Mutating a minibinder against the MGS-like domain of PurH

The binder covers an exposed strand, the neighboring loops and one face of a helix on the MGS-like domain of Bacillus cereus PurH, a bifunctional purine biosynthesis protein. This 63-residue minibinder pairs its fourth strand with the target's strand and lays its own helix against the helical face.

Target sequence: MKKRALVSVSDKTGVVEFVKGLLEQGIEVISTGGTKKLLEENGLQVIGISEVTGFPEIMDGRVKTLHPNIHGGLLAVRDNETHVAQMNELGIEPIDFVIVNLYPFKETIAKPDVTFADAIENIDIGGPTMIRSAAKNHKFVSVIV

Starting binder: DRSREVARIELEDKKGRPRTLVVRYDEEYDVFYFFVDGGFVALVPRQNVPIVVPLLVRYLENQ

Predicted starting complex, target first:
């Protein structure tokens, strides 16, 4: 069974090269929004997250990874017969790697006068939740940041 | 610290800059922590280490 990686990065630096490495190893790549667009523009075949969830990205992409098919794939204990049976019954596939780029250090804020609205819009709610789910299931899931 | 260093890989990126990949092992949780140039980058179960090491090496060499 092919392994799957979920790739959702805010800083796109190097993501094309990293995903090329995943694909060369036969790992299927699930991607979201602008990351998916960039990867496809570079000729890489990736699975859209809406194909995994069966649900569109909504609220300007603020709701994209908060879905049972994503978190079920992250949290399933792979050697638990009940969890495996639930995955098979519900069509949930395992997710073996989570790749998120939380902060590139090169950005130094000289004047922190951004508005509250700007700061809120730049918070990636989905990324921290995926990291928590993957880390909770650390026996089976890799987290790469 | 409950973890121990089990691997250290020195390499160069495309610009000839030295990069260091360090792998540490945590016996309590049976997991591996990956560090690039001293910064944490990955938490990896044992079965995925042979996959993640070459992924990160390839990525760093192409930066």
């Amino acid at each position: 069974m092919k392994k799957r990686a979920l790739v959702s990065v805010s800083d796109k630096t190097g993501v094309v090269e990293f995903v090329k490495g995943l694909l060369e190893q036969g790992i299927e790549v699930i991607s979201t929004g602008g990351t998916k667009k960039l990867l496809e523009e570079n000729g890489l075949q990736v699975i859209g997250i809406s194909e995994v969830t069966g649900f569109p990205e909504i609220m300007d992409g603020r709701v994209k990874t908060l879905h049972p098919n994503i978190h079920g794939g992250l949290l399933a204990v792979r050697d638990n017969e009940t969890h495996v049976a639930q995955m098979n019954e519900l069509g949930i596939e395992p997710i073996d790697f989570v790749i998120v780029n939380l902060y590139p250090f090169k950005e130094t804020i000289a004047k922190p006068d951004v508005t509250f609205a700007d700061a809120i819009e730049n918070i990636d709610i989905g990324g921290p939740t995926m990291i928590r789910s993957a880390a909770k299931n650390h026996k089976f899931v890799s987290v790469i940041v | 610290d409950r973890s121990r260093e089990v691997a250290r890989i020195e390499l160069e990126d495309k610009k000839g800059r030295p990069r260091t990949l360090v792998v540490r092992y945590d016996e309590e949780y049976d997991v591996f922590y990956f560090f690039v140039d001293g910064g944490f980058v990955a938490l990896v179960p044992r079965q995925n280490v042979p996959i993640v090491v070459p992924l990160l090496v390839r990525y760093l060499e192409n930066q």

Nothing here is measured in a lab: structures and outcomes alike are computed predictions. Each design mutates the baseline, meaning the best binder so far.

Design 1. If valine 52 is mutated to isoleucine, predicted binding stays about the same. Either side chain reaches from the binder helix to target Phe97 and Ile144. Binder Arg58 loses its contacts with target Glu17 and Lys20 at no evident cost. The starting binder remains the baseline.

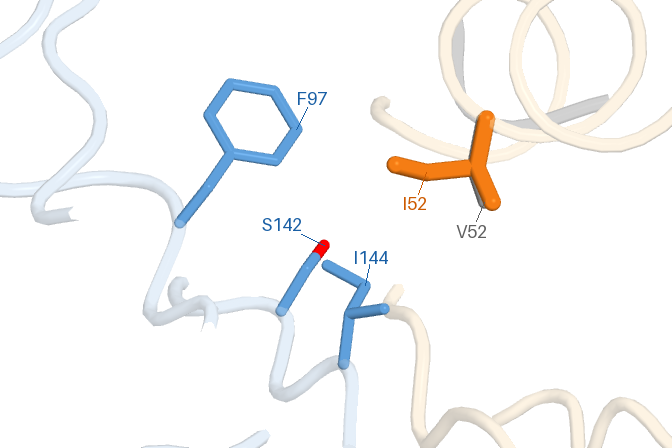
Valine 52 (gray) to isoleucine (orange), with target Phe97, Ser142 and Ile144 in blue. Here and below, any dashes link polar atoms that lie close in one sampled model; the text goes by what most predictions agree on, which may be fewer bonds.

Design 2. According to the model, mutating tyrosine 33 to lysine, leucine 56 to glutamine and arginine 58 to asparagine greatly diminishes binding. The binder cannot be placed reliably, so there are no new contacts to read. Removing Arg58's salt bridges to target Glu17 and Glu24 may contribute, but the three effects cannot be separated.

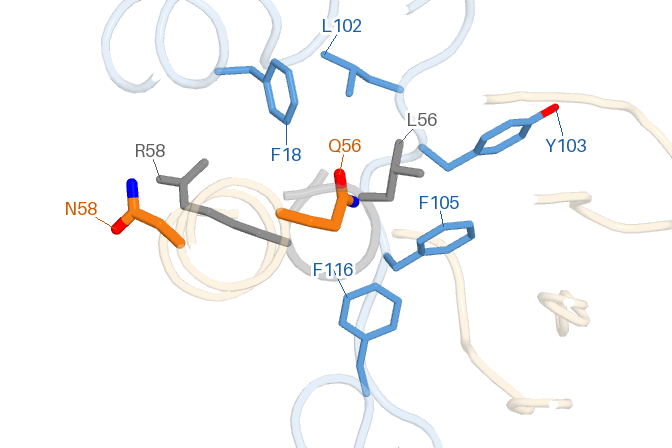
Arginine 58 to asparagine and leucine 56 to glutamine, overlaid, with target Phe18, Leu102 and Phe105.

Design 3. With valine 31 to glutamine, proline 54 to serine and arginine 58 to asparagine, the modelled complex is probably looser than the baseline's. Gln31, on the binder's third strand, gains hydrogen bonds to target His138, while Ser54, like the proline, only grazes target Gln25. The short, neutral Asn58 forms neither salt bridge, which may outweigh that gain.

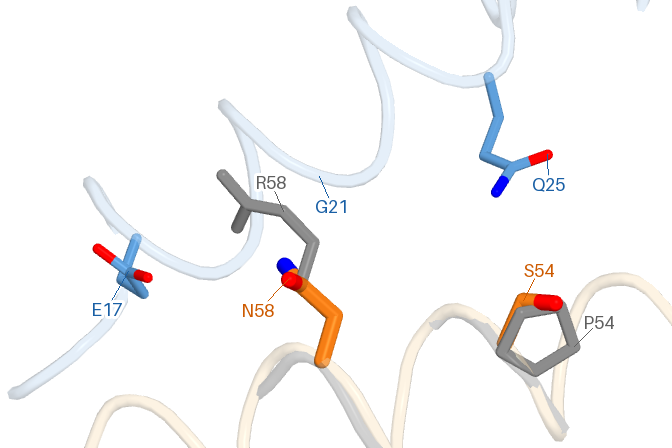
Arginine 58 to asparagine and proline 54 to serine, overlaid, with target Glu17, Gly21 and Gln25.

Design 4. As a result of mutating tyrosine 59 to isoleucine, predicted affinity drops. Near the end of the binder helix, the ring lies against target Gly14 and Phe18; isoleucine keeps Phe18 but trades Gly14 for Glu17 and Phe105. Glycine leaves a shallow surface that a short, branched side chain may cover poorly.

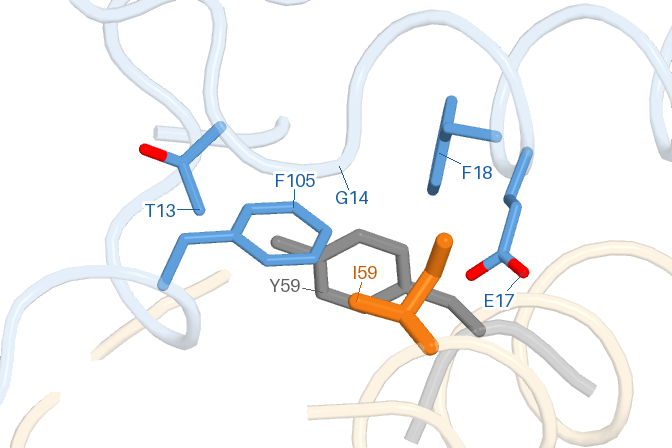
Tyrosine 59 to isoleucine, with target Gly14, Glu17, Phe18 and Phe105.

Design 5. After glutamine 47 to glutamate, arginine 58 to tyrosine and tyrosine 59 to tryptophan, computed affinity stands level with the baseline. Glu47 swaps a hydrogen bond to the target's Lys139 backbone for a salt bridge to its Lys3. Tyr58 gives up the arginine's salt bridges but still covers target Gly21, and Trp59 hydrogen-bonds to the backbone of target Gly14. Gains and losses may cancel.

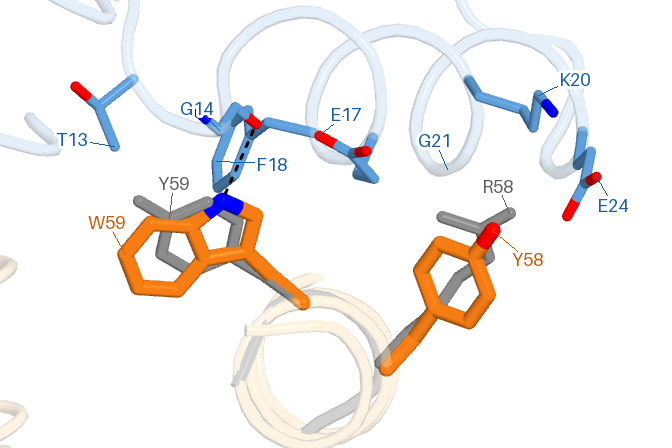
Tyrosine 59 to tryptophan and arginine 58 to tyrosine, with target Gly14, Glu17, Phe18 and Gly21.

Design 6. With glutamine 47 mutated to valine, the binder is expected to bind as avidly as the baseline. Valine, at the start of the binder helix, cannot make the side-chain hydrogen bond to target Lys139, so that bond looks dispensable.

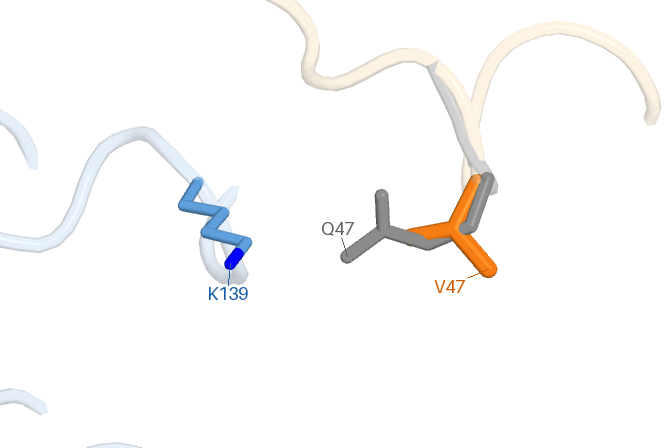
Glutamine 47 to valine, overlaid, with target Lys139.

Design 7. If tyrosine 59 is mutated to glutamate, predicted binding hardly changes. Glutamate still rests on target Gly14 and Phe18 and also reaches Leu102. A ring is apparently unnecessary here: the tolerated residues share the Gly14 contact that isoleucine lacks.

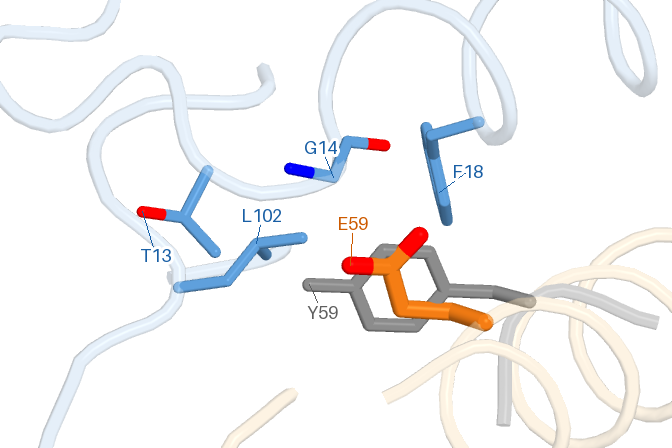
Tyrosine 59 to glutamate, with target Gly14, Phe18 and Leu102.

Design 8. By the model's account, tyrosine 33 to phenylalanine likely has no effect on binding. This third-strand position has no stable target contact as tyrosine, but without the hydroxyl it meets target Val114, Thr115, Phe116 and Ala119. Binder Val31 meanwhile leaves target His138, and the added packing brings no net benefit.

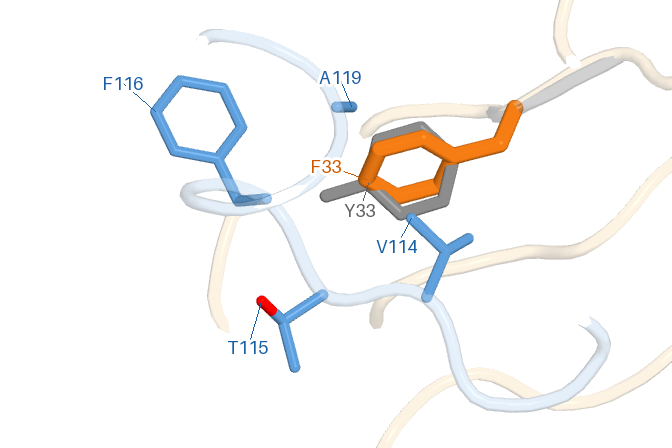
Tyrosine 33 to phenylalanine, overlaid, with target Val114, Thr115, Phe116 and Ala119.

Design 9. With leucine 43 mutated to glutamine, the modelled complex is tighter, and this becomes the baseline. The fourth-strand backbone still pairs with target Val143, while the leucine's contact with target His138 disappears. A polar side chain may suit this edge of the interface, though the contacts do not explain the gain.

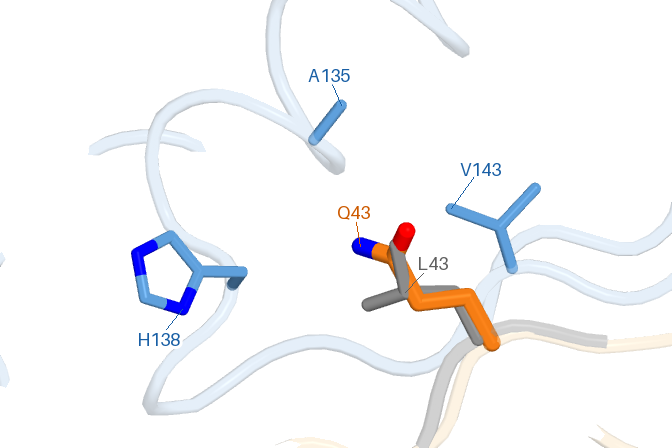
Leucine 43 to glutamine, with target Ala135, His138 and Val143.

Design 10. Mutating valine 41 to tryptophan, glutamine 43 back to leucine and proline 45 to serine costs predicted affinity. Trp41 adds packing against target Phe18, Leu102, Pro104 and Ile144. Ser45 makes hydrogen bonds where the loop proline nestled against target Lys139 through Ser142. Undoing Gln43 plausibly contributes to the loss; the other effects are unresolved.

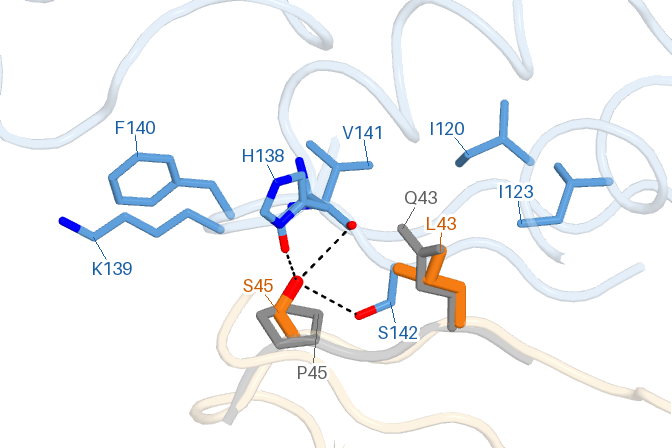
Proline 45 to serine and glutamine 43 to leucine, overlaid, with target Ile123 and His138 through Ser142.

Design 11. After leucine 55 to valine, computed affinity stands slightly above the baseline, and the mutation is carried forward with Gln43. This helix position keeps target Gly21 and Leu22 and adds Phe18. The smaller side chain may let the two helices settle together more comfortably.

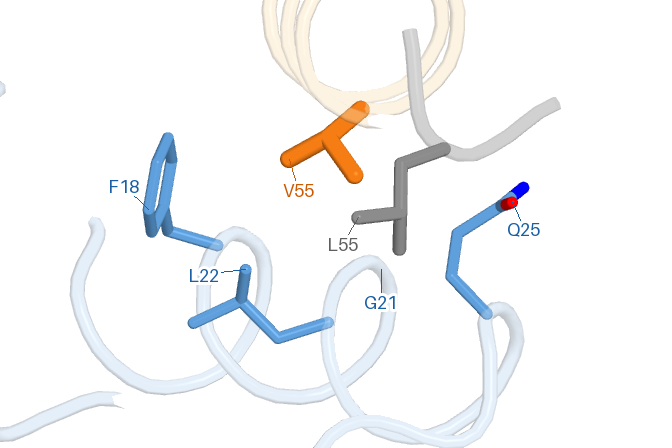
Leucine 55 to valine, with target Phe18, Gly21, Leu22 and Gln25.

Design 12. With glutamate 12 to proline, glutamine 43 to asparagine and arginine 58 to asparagine, the binder is expected to bind far less avidly. It shifts on the target, and although Asn43 adds hydrogen bonds around target Val141 to Val143, Asn58 loses hold of the target helix. Position 12 lies outside the interface, but proline could disrupt the binder's first strand. No one mutation can be blamed.

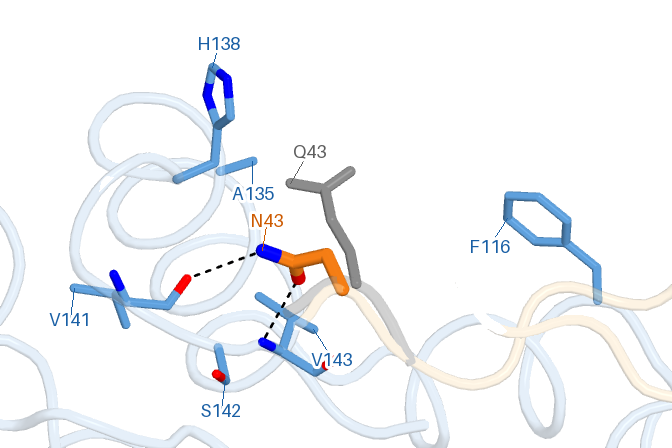
Glutamine 43 to asparagine, with target His138, Val141, Ser142 and Val143.

Design 13. If asparagine 62 is mutated to alanine, predicted binding is essentially unchanged. Both residues touch target Glu17 from the tip of the binder helix, so the amide seems to add little.

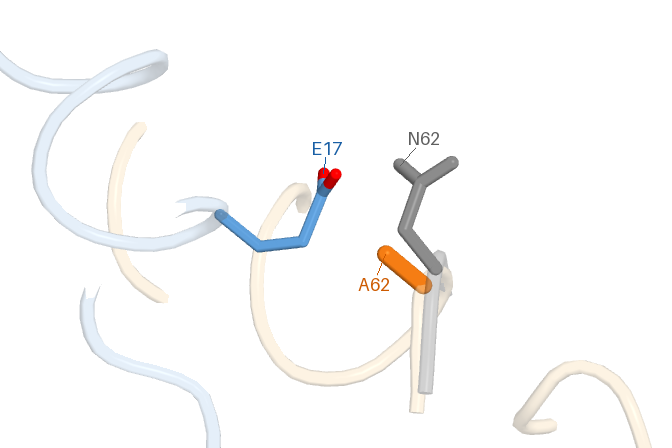
Asparagine 62 to alanine, with target Glu17.

Design 14. The model indicates that serine 3 to glutamine, proline 54 to alanine and leucine 56 to tyrosine together enhance binding, and all three join the baseline. Leucine only brushes target Phe18, whereas the larger Tyr56 sits against both Phe18 and Ile144. Ala54 still scarcely meets target Gln25 but may regularize the binder helix, and Gln3 makes no lasting contact. Better packing and a steadier helix are both plausible, and neither is isolated.

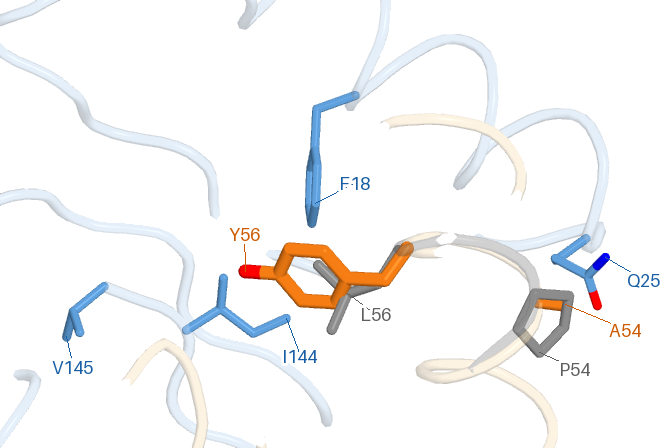
Leucine 56 to tyrosine and proline 54 to alanine, with target Phe18, Gln25 and Ile144.

Design 15. With phenylalanine 40 mutated to valine, the modelled complex is about as tight as the baseline's. This fourth-strand residue exchanges target Val145 for Phe116, suggesting that its ring is not essential.

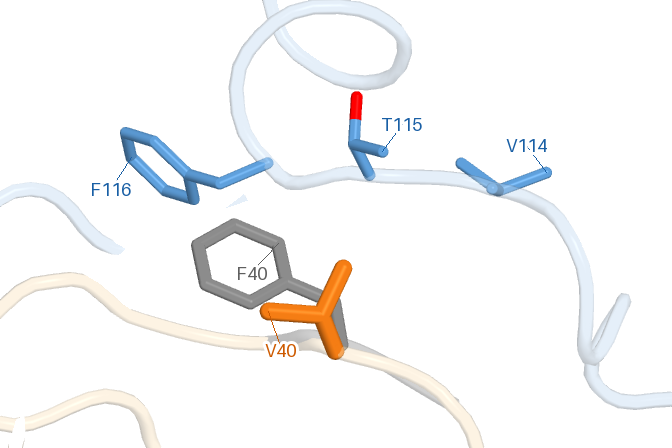
Phenylalanine 40 to valine, overlaid, with target Val114, Thr115 and Phe116.

Design 16. As a result of mutating alanine 42 to arginine, predicted affinity falls sharply. The alanine sits within the paired strand, its methyl against target Ile144. With arginine, the model finds no dependable arrangement of the complex, probably because a long, charged side chain cannot fit this close, nonpolar spot.

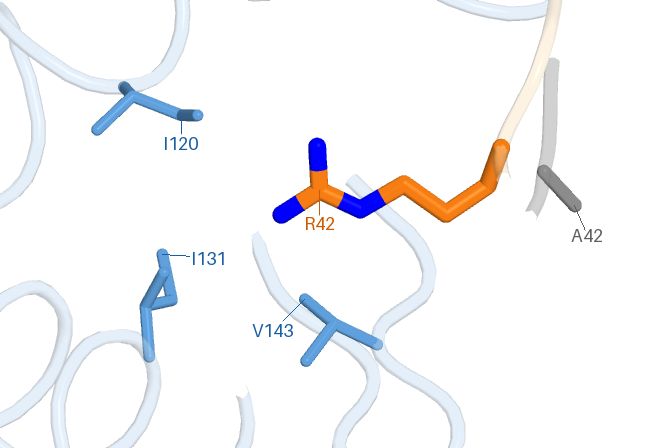
Alanine 42 to arginine, overlaid, with target Ile120, Ile131 and Val143.

Design 17. After arginine 2 to proline, aspartate 26 to valine and glutamate 61 to arginine, computed affinity is on a par with the baseline. These positions, in the binder's opening loop, second strand and helix, make no persistent target contact before or after.

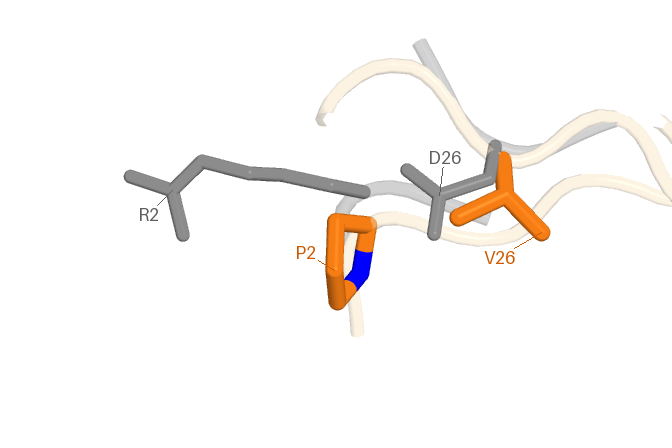
Arginine 2 to proline and aspartate 26 to valine, overlaid, with no target residue near enough to draw.

Design 18. With arginine 2 to proline, leucine 60 to isoleucine and glutamate 61 to arginine, the binder is expected to match the baseline. Of the three, only Ile60 in the helix gains a contact, with target Phe105, and it brings no apparent advantage.

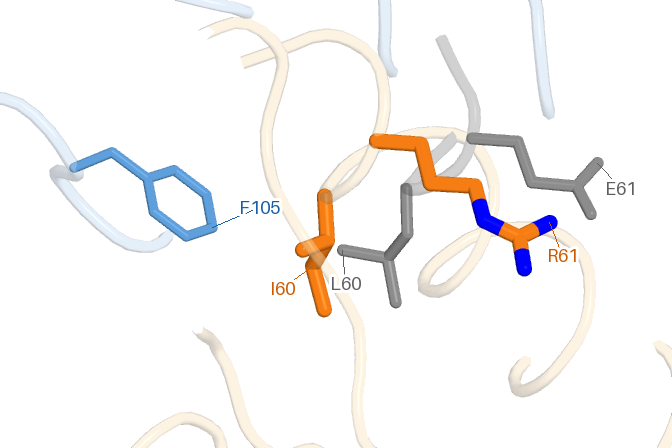
Leucine 60 to isoleucine and glutamate 61 to arginine, with target Phe105.

Design 19. If glutamine 47 to tyrosine, tyrosine 56 to phenylalanine and arginine 58 to threonine are introduced, predicted binding weakens greatly. Tyr47 finds target Lys3, Arg78, Asp96 and Phe140, and Phe56 retains target Phe18 and Ile144. Thr58 merely skims target Glu24, so the arginine's lost salt bridges and packing are the likeliest cause, though not a proven one.

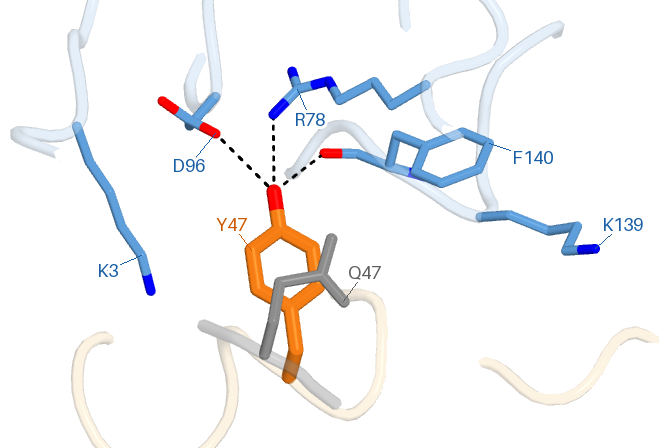
Glutamine 47 to tyrosine, with target Lys3, Arg78, Asp96, Lys139 and Phe140.

The best binder is design 14, predicted to bind far better than the start. It carries serine 3 to glutamine, leucine 43 to glutamine, proline 54 to alanine, leucine 55 to valine and leucine 56 to tyrosine, and its interface is confidently modelled.

Final binder: DRQREVARIELEDKKGRPRTLVVRYDEEYDVFYFFVDGGFVAQVPRQNVPIVVAVYVRYLENQ

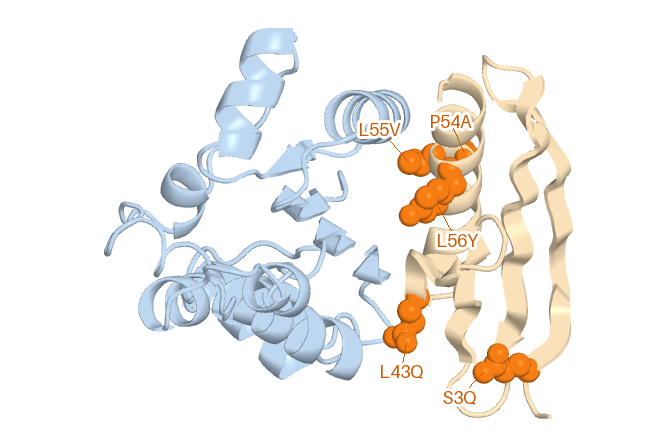
The final complex, with the target pale blue, the binder pale orange and the mutated side chains as orange spheres.

The predictions favor a binder whose strand pairs, through the backbone at positions 41 and 43, with target Val145 and Val143. Along it they favor a small residue at 42, against target Ile144, and glutamine over leucine at 43. Just beyond, the best binder keeps Pro45 on the target loop, with Asn48, Ile51 and Val52 around target Phe97.

On the binder helix, they favor a compact valine at 55 and, at least alongside Ala54 and Gln3, tyrosine at 56, both against target Phe18. Position 59 seems to need enough reach to cover target Gly14. Arginine at 58 complements target Glu17 and Glu24, although it is never mutated alone and tyrosine is tolerated in one combination.

Extra contacts around target Phe105 and Phe116 bring no consistent predicted gain. The things to avoid are a bulky, charged residue at binder position 42, isoleucine at 59 and, probably, short polar residues at 58.